Researcher: The target is the SP-0191-like C-terminal domain-containing protein.

Target sequence: MRKSVVLLGASLLLLTACSQKSAQNQSGANKTGSSVVKKDSVVTKSFQQKQTVQGIEQTLTQTISYEGKTFKKFVINLEQILPEEMKNVLAGQDLESNKAQLISSFETAAGLDKFKSLDGVDVKTDITKDYVIKVAINMDMSKINLDEASKLDNYGAMFSTIKNLTPKQYIESVKAAGAKEVANP

Starting minibinder: QNNNFFFFSFFFNPKPIDKEEYEKYVKKYKKKFKEEAKEYGMDLDDDEVDELAKLIESAIDPDDDDDDGISFWRLSWLFEFLLKLKLKQ

Folding the sequences together gives this model.
């Protein structure tokens, strides 16, 4: 196995935003009791990081939903322009006719095949007509078996980190890495 | 600034490979072409493998004097794409 392929797959991180916003709105109705200590509302925050690697701008947006010390949902949106070698292979060919092969090859090279088969994980990859690759990954933390997921070669370390950090600790690490808080999508 | 975000390693770009490393990778991916194609029920001969190798070289060497070269991640994606296109035929 190539070191670069394994390393690339092991470092990929994933999440979902929209449905947790609805749950957070529902939590507002729970404030009717007097003297009730009520702290369990779902918080959703989004963080964005941009970098340029070999002339390719990459945008990573993480949307993290949590309640107290429990992760509820992760959404990751990844965007980058297609590398030049891929455009060279496509030269003169119809993108839509080759889109399926381009998407599946990306997911295989990124080590996503086993990852996307996990219960609680949904991966959607698309390529726009402007040659932008968009990956939307949704992780329902109530369905994911973190002990089993942490054993994956490609993304086990991500799940180990999520297993061992509180949401606030994770968010601090996201900010320390240079991501900036942005509006929820 | 580095840290827990190595989970995004397909954005994380290892050092581009030099010519010697590229040639070693080419030998390995020719064998990998045969192995993966066989998993899909296709038995590539040596001429077909050599054709795919030429397509890789053509795709990454169009006339761009890129000092950085290609990374293993992008080379792996190119390899997977060309294999998937071959299987489509």
């Amino acid at each position: 196995m190539r070191k670069s392929v394994v390393l690339l797959g092991a470092s990929l991180l994933l999440l979902t935003a929209c449905s947790q916003k609805s749950a957070q709105n529902q939590s507002g109705a729970n404030k009717t009791g007097s003297s009730v200590v009520k702290k369990d509302s779902v918080v959703t925050k989004s963080f964005q990081q941009k970098q340029t690697v070999q002339g390719i701008e990459q945008t990573l947006t993480q949307t993290i939903s949590y309640e107290g010390k429990t992760f509820k949902k992760f959404v990751i949106n990844l965007e980058q322009i297609l590398p030049e070698e891929m455009k060279n292979v496509l030269a003169g060919q119809d993108l839509e006719s080759n889109k399926a092969q381009l998407i599946s090859s990306f997911e295989t090279a990124a080590g996503l095949d086993k990852f996307k088969s996990l219960d609680g994980v949904d991966v959607k990859t698309d390529i726009t007509k402007d040659y932008v690759i968009k990956v939307a990954i949704n992780m329902d933390m109530s369905k994911i078996n973190l002990d089993e997921a942490s054993k994956l070669d490609n993304y086990g370390a991500m799940f180990s980190t999520i297993k061992n950090l509180t949401p606030k600790q994770y968010i601090e690490s996201v900010k320390a890495a240079g991501a900036k808080e942005v509006a929820n999508p | 600034q580095n840290n827990n975000f190595f989970f995004f390693s397909f954005f994380f770009n290892p050092k581009p490979i030099d010519k010697e490393e590229y040639e070693k990778y080419v030998k390995k991916y020719k064998k990998k072409f045969k192995e993966e194609a066989k998993e899909y029920g296709m038995d590539l001969d040596d001429d077909e493998v050599d054709e795919l190798a030429k397509l890789i070289e053509s795709a990454i060497d169009p006339d761009d004097d890129d000092d950085d070269g290609i990374s293993f991640w992008r080379l792996s994606w190119l390899f997977e794409f060309l294999l998937k296109l071959k299987l489509k035929q």

All structures and binding outcomes here are computed predictions rather than experimental measurements.

What does Phe6Met/Leu78Gln do to the binder?

Modeller: Predicted affinity falls sharply, so the starting design remains the baseline. Binder Phe6, in helix 1, only grazes target Ser11 and Leu12, while Leu78, in helix 4, rests against target Glu85 and Met86. A polar glutamine may suit that methionine poorly, but the candidate cannot be placed reliably on the target, and neither substitution is tested alone.

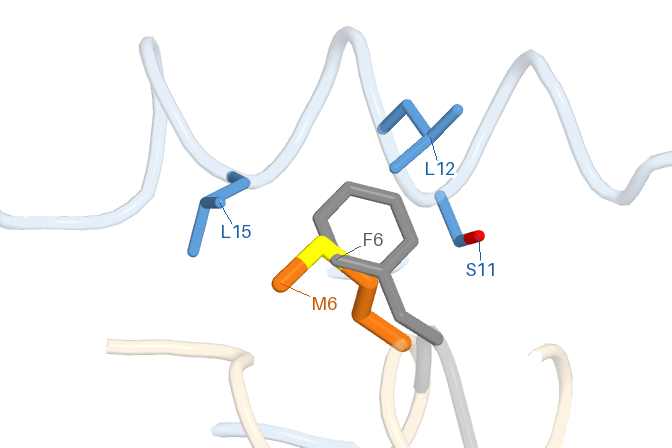
Phe6Met near target Ser11, Leu12 and Leu15, with the old side chain gray, the new one orange and target residues blue. The close-ups each come from a single predicted structure, whose polar contacts are dashed; some don't hold up in repeat predictions, and the text doesn't count them.

Researcher: How about Ser71Glu/Phe72Gly?

Modeller: It scores below the baseline. The binder's new loop glutamate reaches target Gln54, where serine had no stable partner, but glycine gives up the contact that Phe72 made with target Ser4. Glycine is also flexible and may loosen the start of helix 4.

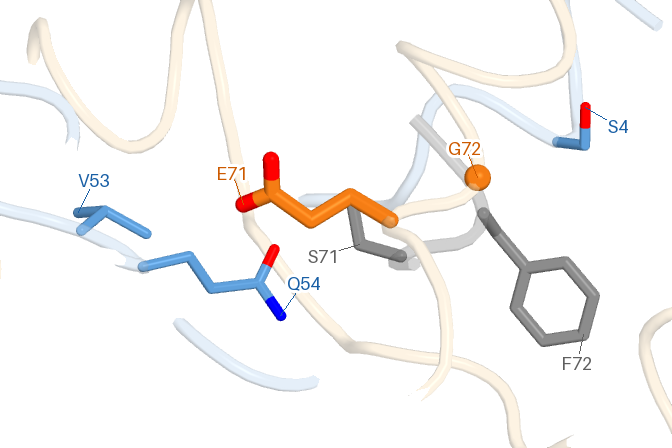
Ser71Glu/Phe72Gly with target Ser4, Val53 and Gln54.

Researcher: And Asn3Lys, in helix 1?

Modeller: Predicted affinity is essentially unchanged, and the substitution is not kept. Asparagine only brushes target Ala177, and lysine finds no lasting contact, which suggests that this position contributes little.

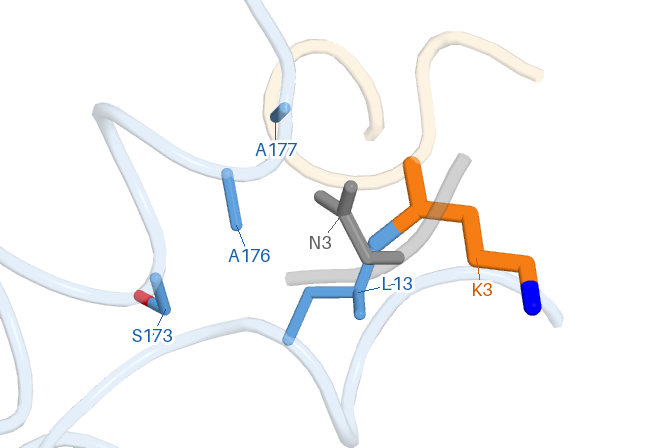
Asn3Lys near target Ser173, Ala176 and Ala177.

Researcher: What happens with Lys84Arg, in helix 4?

Modeller: Predicted affinity rises, and this candidate becomes the baseline. Like lysine, arginine lies along target Gln101, Ser104 and Ser105, but it adds hydrogen bonds to target Ser104 and Thr108. The charge is the same, so the gain probably comes from its broad guanidinium group, which can donate hydrogen bonds to successive turns of this polar target helix.

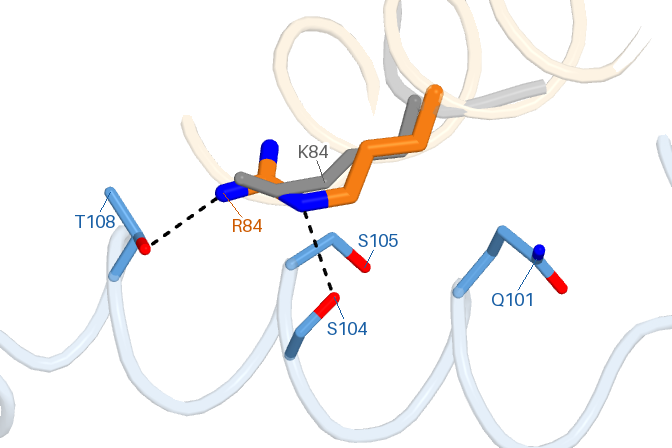
Lys84Arg with target Gln101, Ser104, Ser105 and Thr108.

Researcher: How does Gln1Trp/Phe12His/Ala59Lys compare with that?

Modeller: It scores below the new baseline. Binder Phe12, in helix 1, covers Gln51, Gln58, Leu60 and Leu78 on the target's strands, whereas the more polar histidine meets only target Val53. Losing the leucine contacts may be the cost, though the substitutions are not separated. Binder position 1 stays peripheral. Position 59, in helix 3, keeps its backbone hydrogen bond to target Asn88 while trading contact with target Glu85 for Asn88 and Val89.

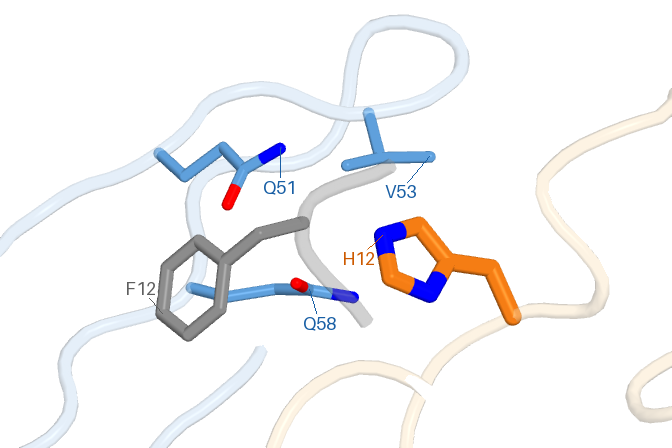
Phe12His near target Gln51, Val53 and Gln58, with the old binder overlaid on the new pose.

Researcher: What about Asp65Lys/Trp77Phe?

Modeller: This candidate scores above the baseline, and both substitutions carry forward. At position 77 in helix 4, phenylalanine keeps tryptophan's contacts with target Pro83, Met86, Leu102, Ser105 and Phe106. It gains target Leu82 but loses Ala109, Ile133 and tryptophan's hydrogen bonds. The smaller ring may let the helix settle better into this largely hydrophobic pocket, since the binder shifts and its backbone at Glu80 and Phe81 now hydrogen-bonds to target Ser105. Binder loop position 65 has no stable contact either way, although its charge reversal could contribute.

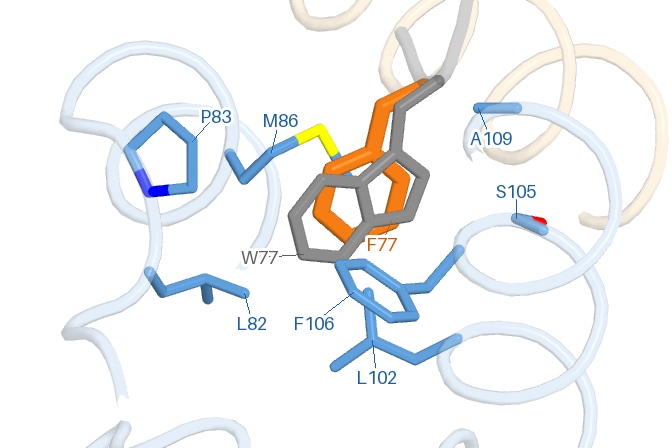
Trp77Phe among target Leu82, Pro83, Met86, Leu102, Ser105 and Phe106.

Researcher: What comes of Lys28Glu/Asp66Asn/Glu80Ser?

Modeller: Predicted affinity falls steeply. Binder Glu80, in helix 4, spans target Ser105 and Thr108, but the shorter serine reaches only Ser105. In helix 2, position 28 loses its contact with target Met1, while loop position 66 stays off the interface. Lost reach is a plausible cause, though all three substitutions also alter charge.

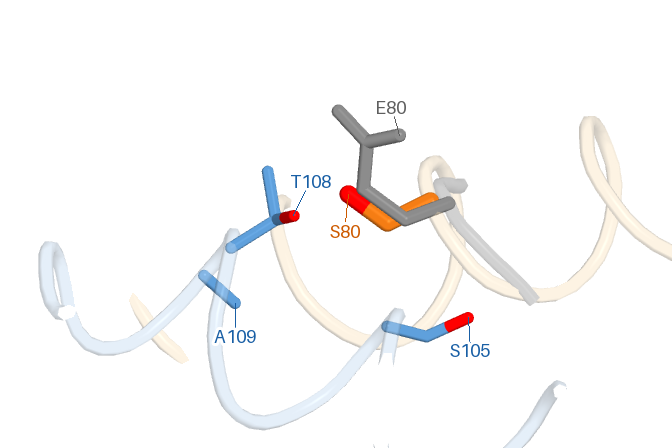
Glu80Ser beside target Ser105, Thr108 and Ala109.

Researcher: And Phe10Ala/Phe11Arg/Asn13Trp?

Modeller: That scores far below the baseline. Binder Phe11, in helix 1, sits against hydrophobic target Leu78, Phe106 and Ala110. Arginine leaves that patch, hydrogen-bonding to target Asn154 and leaning on Tyr155, probably because a charge is costly to bury. Alanine drops a faint contact with target Tyr155, and the loop tryptophan gains target Gln51 and Gln58. The new contacts apparently do not compensate for the losses.

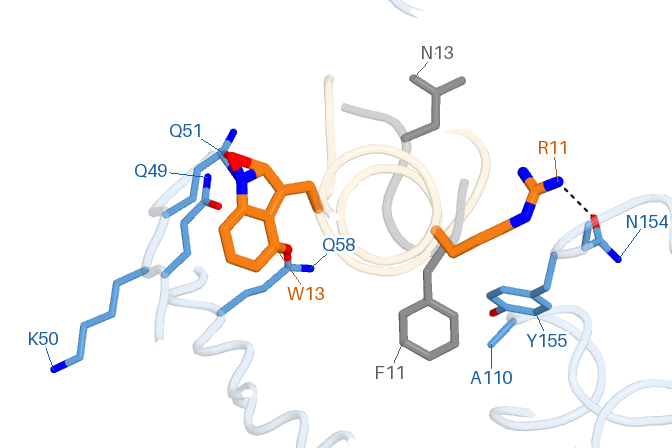
Phe11Arg/Asn13Trp with target Gln51, Gln58, Ala110, Asn154 and Tyr155.

Researcher: How does Ser76Tyr fare, in helix 4?

Modeller: There is a large fall in predicted affinity. Both side chains touch target Ala109, but with tyrosine the binder shifts, losing its backbone hydrogen bonds to target Ser105 and the contact between its Ile70 and target Glu85. The likely reading is that a bulky ring here disturbs how the helix sits.

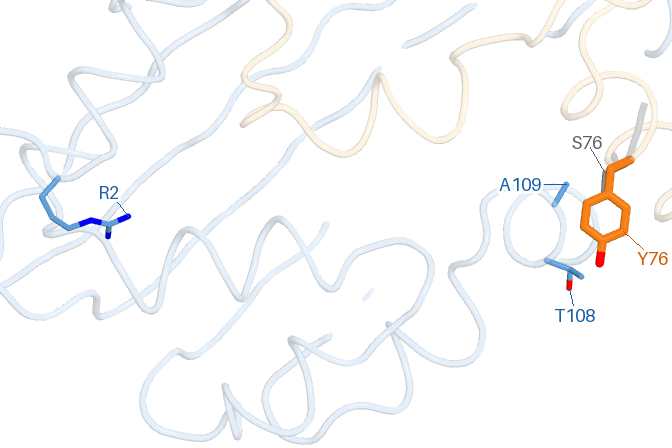
Ser76Tyr near target Arg2, Thr108 and Ala109.

Researcher: What does Gln1Asp/Phe5Tyr/Phe12Asn give?

Modeller: It scores below the baseline. In helix 1, tyrosine retains contact with target Gln49 and adds a hydrogen bond to the backbone of target Ala177. Asparagine keeps target Gln58 and adds Val53, while binder position 1 remains unengaged. These contacts do not explain the decline, though this is again a candidate with a polar replacement for binder Phe12.

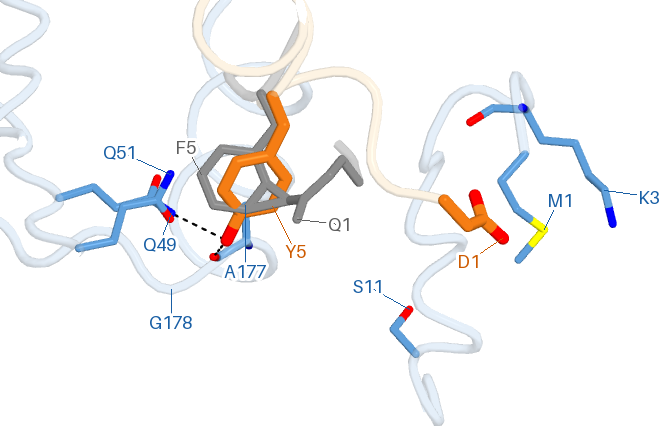
Gln1Asp/Phe5Tyr with target residues including Gln49, Gln51 and Ala177.

Researcher: And Tyr25Leu/Ser76Gly/Leu78Met?

Modeller: Predicted affinity falls a long way. Leucine in helix 2 loses tyrosine's hydrogen bond to the backbone of target Met1. In helix 4, glycine scarcely reaches serine's partner, target Ala109, while methionine keeps target Glu85 and Met86 and adds Val89. Glycine may destabilize the helix, but its share of the loss is unknown.

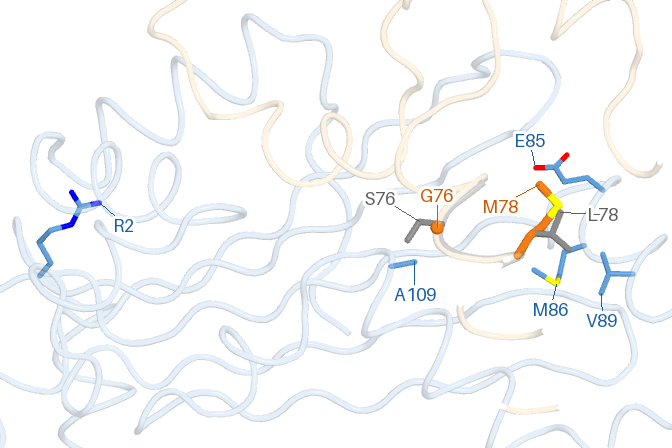
Ser76Gly/Leu78Met with target Glu85, Met86, Val89 and Ala109.

Researcher: What about Asn13Tyr, in the loop after helix 1?

Modeller: It scores level with the baseline and is not adopted. Asparagine has no regular partner, whereas tyrosine lies against target Gln51 and hydrogen-bonds to it. Such a bond may gain little if it merely replaces bonds to water.

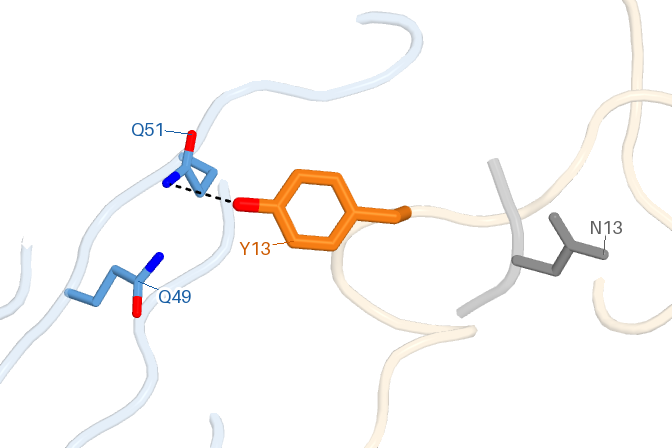
Asn13Tyr near target Gln49 and Gln51, with the old binder overlaid on the new pose.

Researcher: How does Phe6Ile/Phe11Ile/Glu80Ile do?

Modeller: The candidate scores far below the baseline. In helix 1, position 6 loosens its contact with target Met158, and position 11 now only skims target Leu78, Phe106 and Ala110. Isoleucine is hydrophobic but shorter than phenylalanine, so these sites seem to need reach as well. At binder position 80, it adds contact with target Ala109, but the backbone hydrogen bond to target Ser105 disappears.

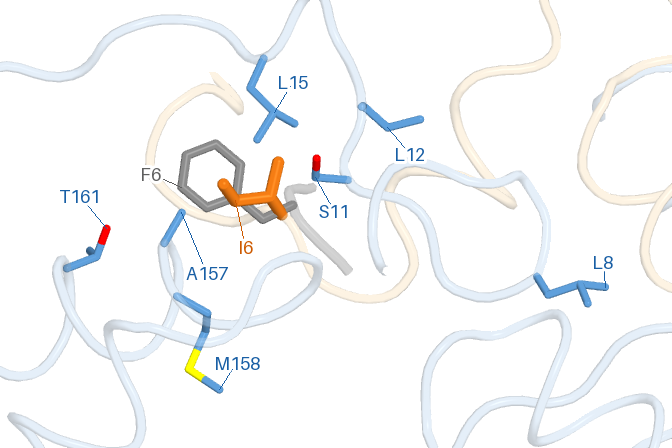
Phe6Ile with target residues including Leu15, Ala157 and Met158.

Researcher: What is the effect of Ser9Ala/Phe77Leu?

Modeller: Predicted affinity falls. Binder position 9, in helix 1, makes no persistent contact in either form. At position 77, leucine still touches target Pro83, Met86, Ser105 and Phe106 but loses Leu82 and Leu102. Taken with the earlier tryptophan, this suggests that phenylalanine is the best fit of the three, with leucine underfilling the pocket.

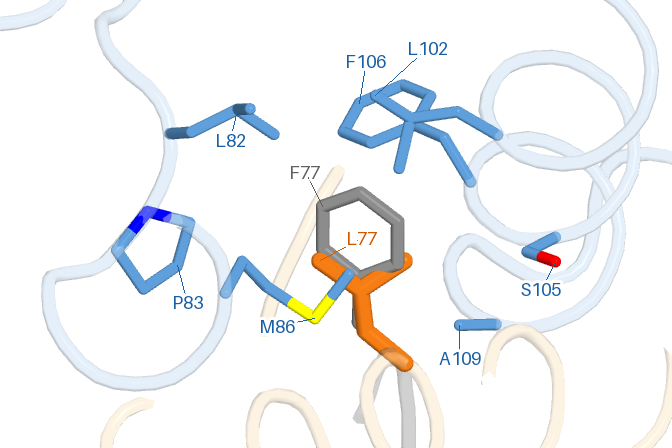
Phe77Leu among target Leu82, Pro83, Met86, Leu102 and Phe106.

Researcher: And Phe8Tyr/Asn13Gly/Tyr25Phe?

Modeller: This one scores below the baseline. In helix 1, position 8 keeps target Gln51 and Leu60 but loses target Leu78, perhaps because the added hydroxyl suits that nonpolar surface poorly. Binder position 25 loses both its hydroxyl and its hydrogen bond to target Met1. Loop position 13 has no firm contact before or after. Any of the three could contribute.

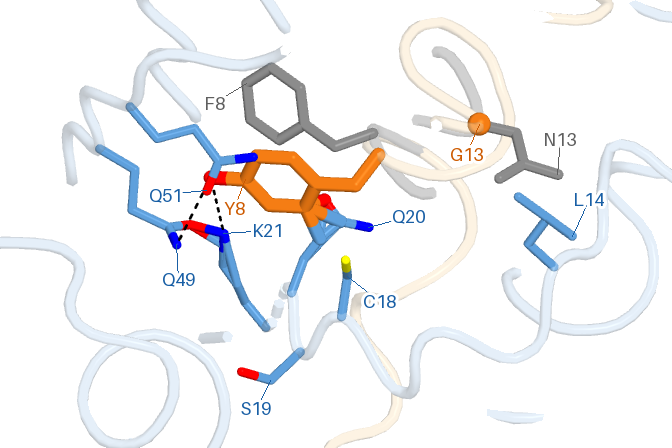
Phe8Tyr/Asn13Gly with target residues including Leu14, Gln49 and Gln51.

Researcher: What happens with Ser9Asn/Trp73Phe/Leu82Val?

Modeller: Predicted affinity rises, and all three substitutions join the baseline. In helix 4, Trp73 touches target Gln80, Pro83 and Phe106, whereas phenylalanine lies against target Phe106, Ala109 and Ala110, a nonpolar patch that may suit a plain ring. Binder Phe77 also gains target Ile133. Asparagine gives the previously unengaged position 9 a contact with target Leu7, and valine preserves leucine's contact with target Val89. No one substitution can take the credit.

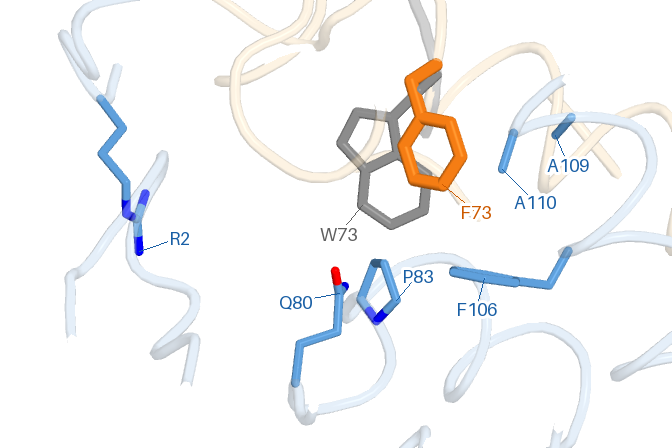
Trp73Phe with target Gln80, Pro83, Phe106, Ala109 and Ala110.

Researcher: How about Asn3Ser/Lys15Arg?

Modeller: Predicted affinity holds about steady, so the baseline stays. Binder position 3 has no settled contact with either side chain, and the loop arginine merely grazes target Arg2, where lysine had no partner. Both positions appear peripheral.

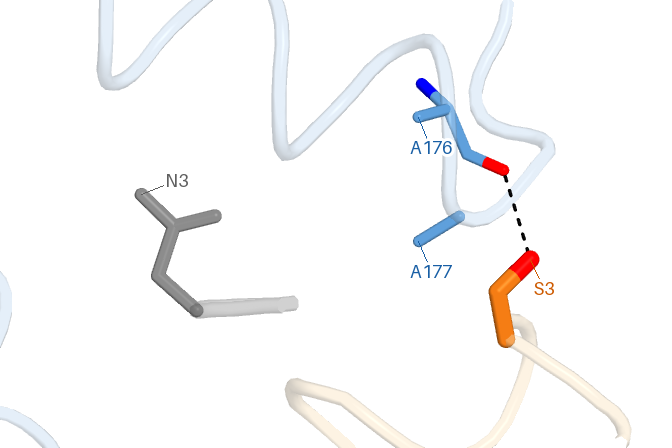
Asn3Ser near target Ala176 and Ala177, with the old binder overlaid on the new pose.

Researcher: And Ile70Val/Phe73Ile/Phe81Pro?

Modeller: It scores far below the baseline, and its placement is too uncertain to describe new contacts. In the baseline, binder loop residue Ile70 touches target Glu85, Phe73 covers its nonpolar patch, and Phe81 nestles among target Met86, Val89, Leu90, Asn98, Gln101 and Leu102. Proline removes that last ring and tends to break helices, making it a likely but unproven cause.

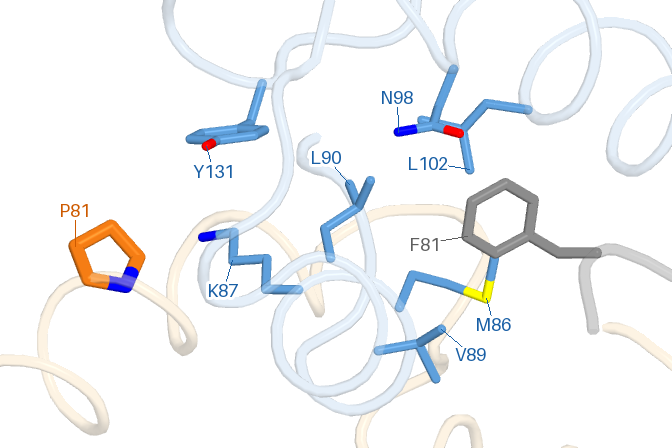
Phe81Pro near target Met86, Val89, Leu90 and Leu102, with the candidate overlaid on the earlier design's pose.

Researcher: Which design comes out best overall?

Modeller: The one carrying Ser9Asn/Asp65Lys/Trp73Phe/Trp77Phe/Leu82Val/Lys84Arg. Its predicted affinity is far above that of the start, and its interface is modelled with confidence.

Final sequence: QNNNFFFFNFFFNPKPIDKEEYEKYVKKYKKKFKEEAKEYGMDLDDDEVDELAKLIESAIDPDDKDDDGISFFRLSFLFEFVLRLKLKQ

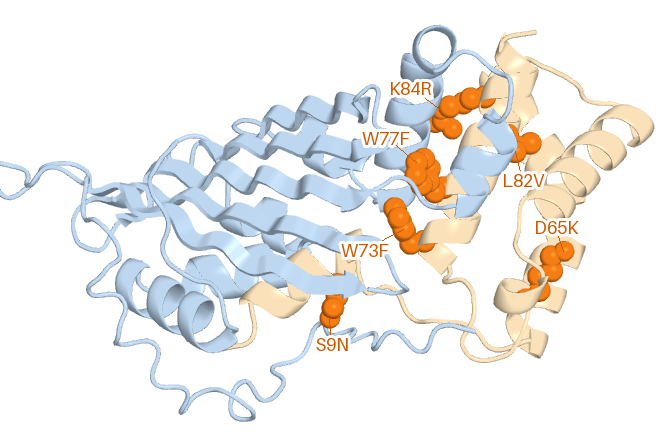
The final complex, with the target pale blue, the binder pale orange and side chains that differ from the start as orange spheres.

Researcher: What does this target want from a binder?

Modeller: The predictions favor well-fitted aromatic rings on two binder helices. In helix 4, phenylalanines at 73, 77 and 81 cover the hydrophobic surface around target Met86, Leu102 and Phe106. In helix 1, phenylalanines at 8, 11 and 12 meet the target's strands around Leu60 and Leu78, while those at 6 and 7 reach target Ala157 and Met158. Most of these preferences are inferred from contacts and grouped substitutions.

The cleanest evidence favors arginine at binder position 84, hydrogen-bonding to target Ser104 and Thr108, and a small serine over tyrosine at binder position 76. Binder Leu78, Glu80 and Tyr25 also look worth keeping, as does the unvaried Arg74, which forms a salt bridge with target Glu85.

The predictions disfavor candidates that swap the binder's interface phenylalanines for polar or shorter side chains, or put glycine or proline into helix 4. Changes at the binder's fringe, such as positions 3, 13 and 15, bring no predicted gain.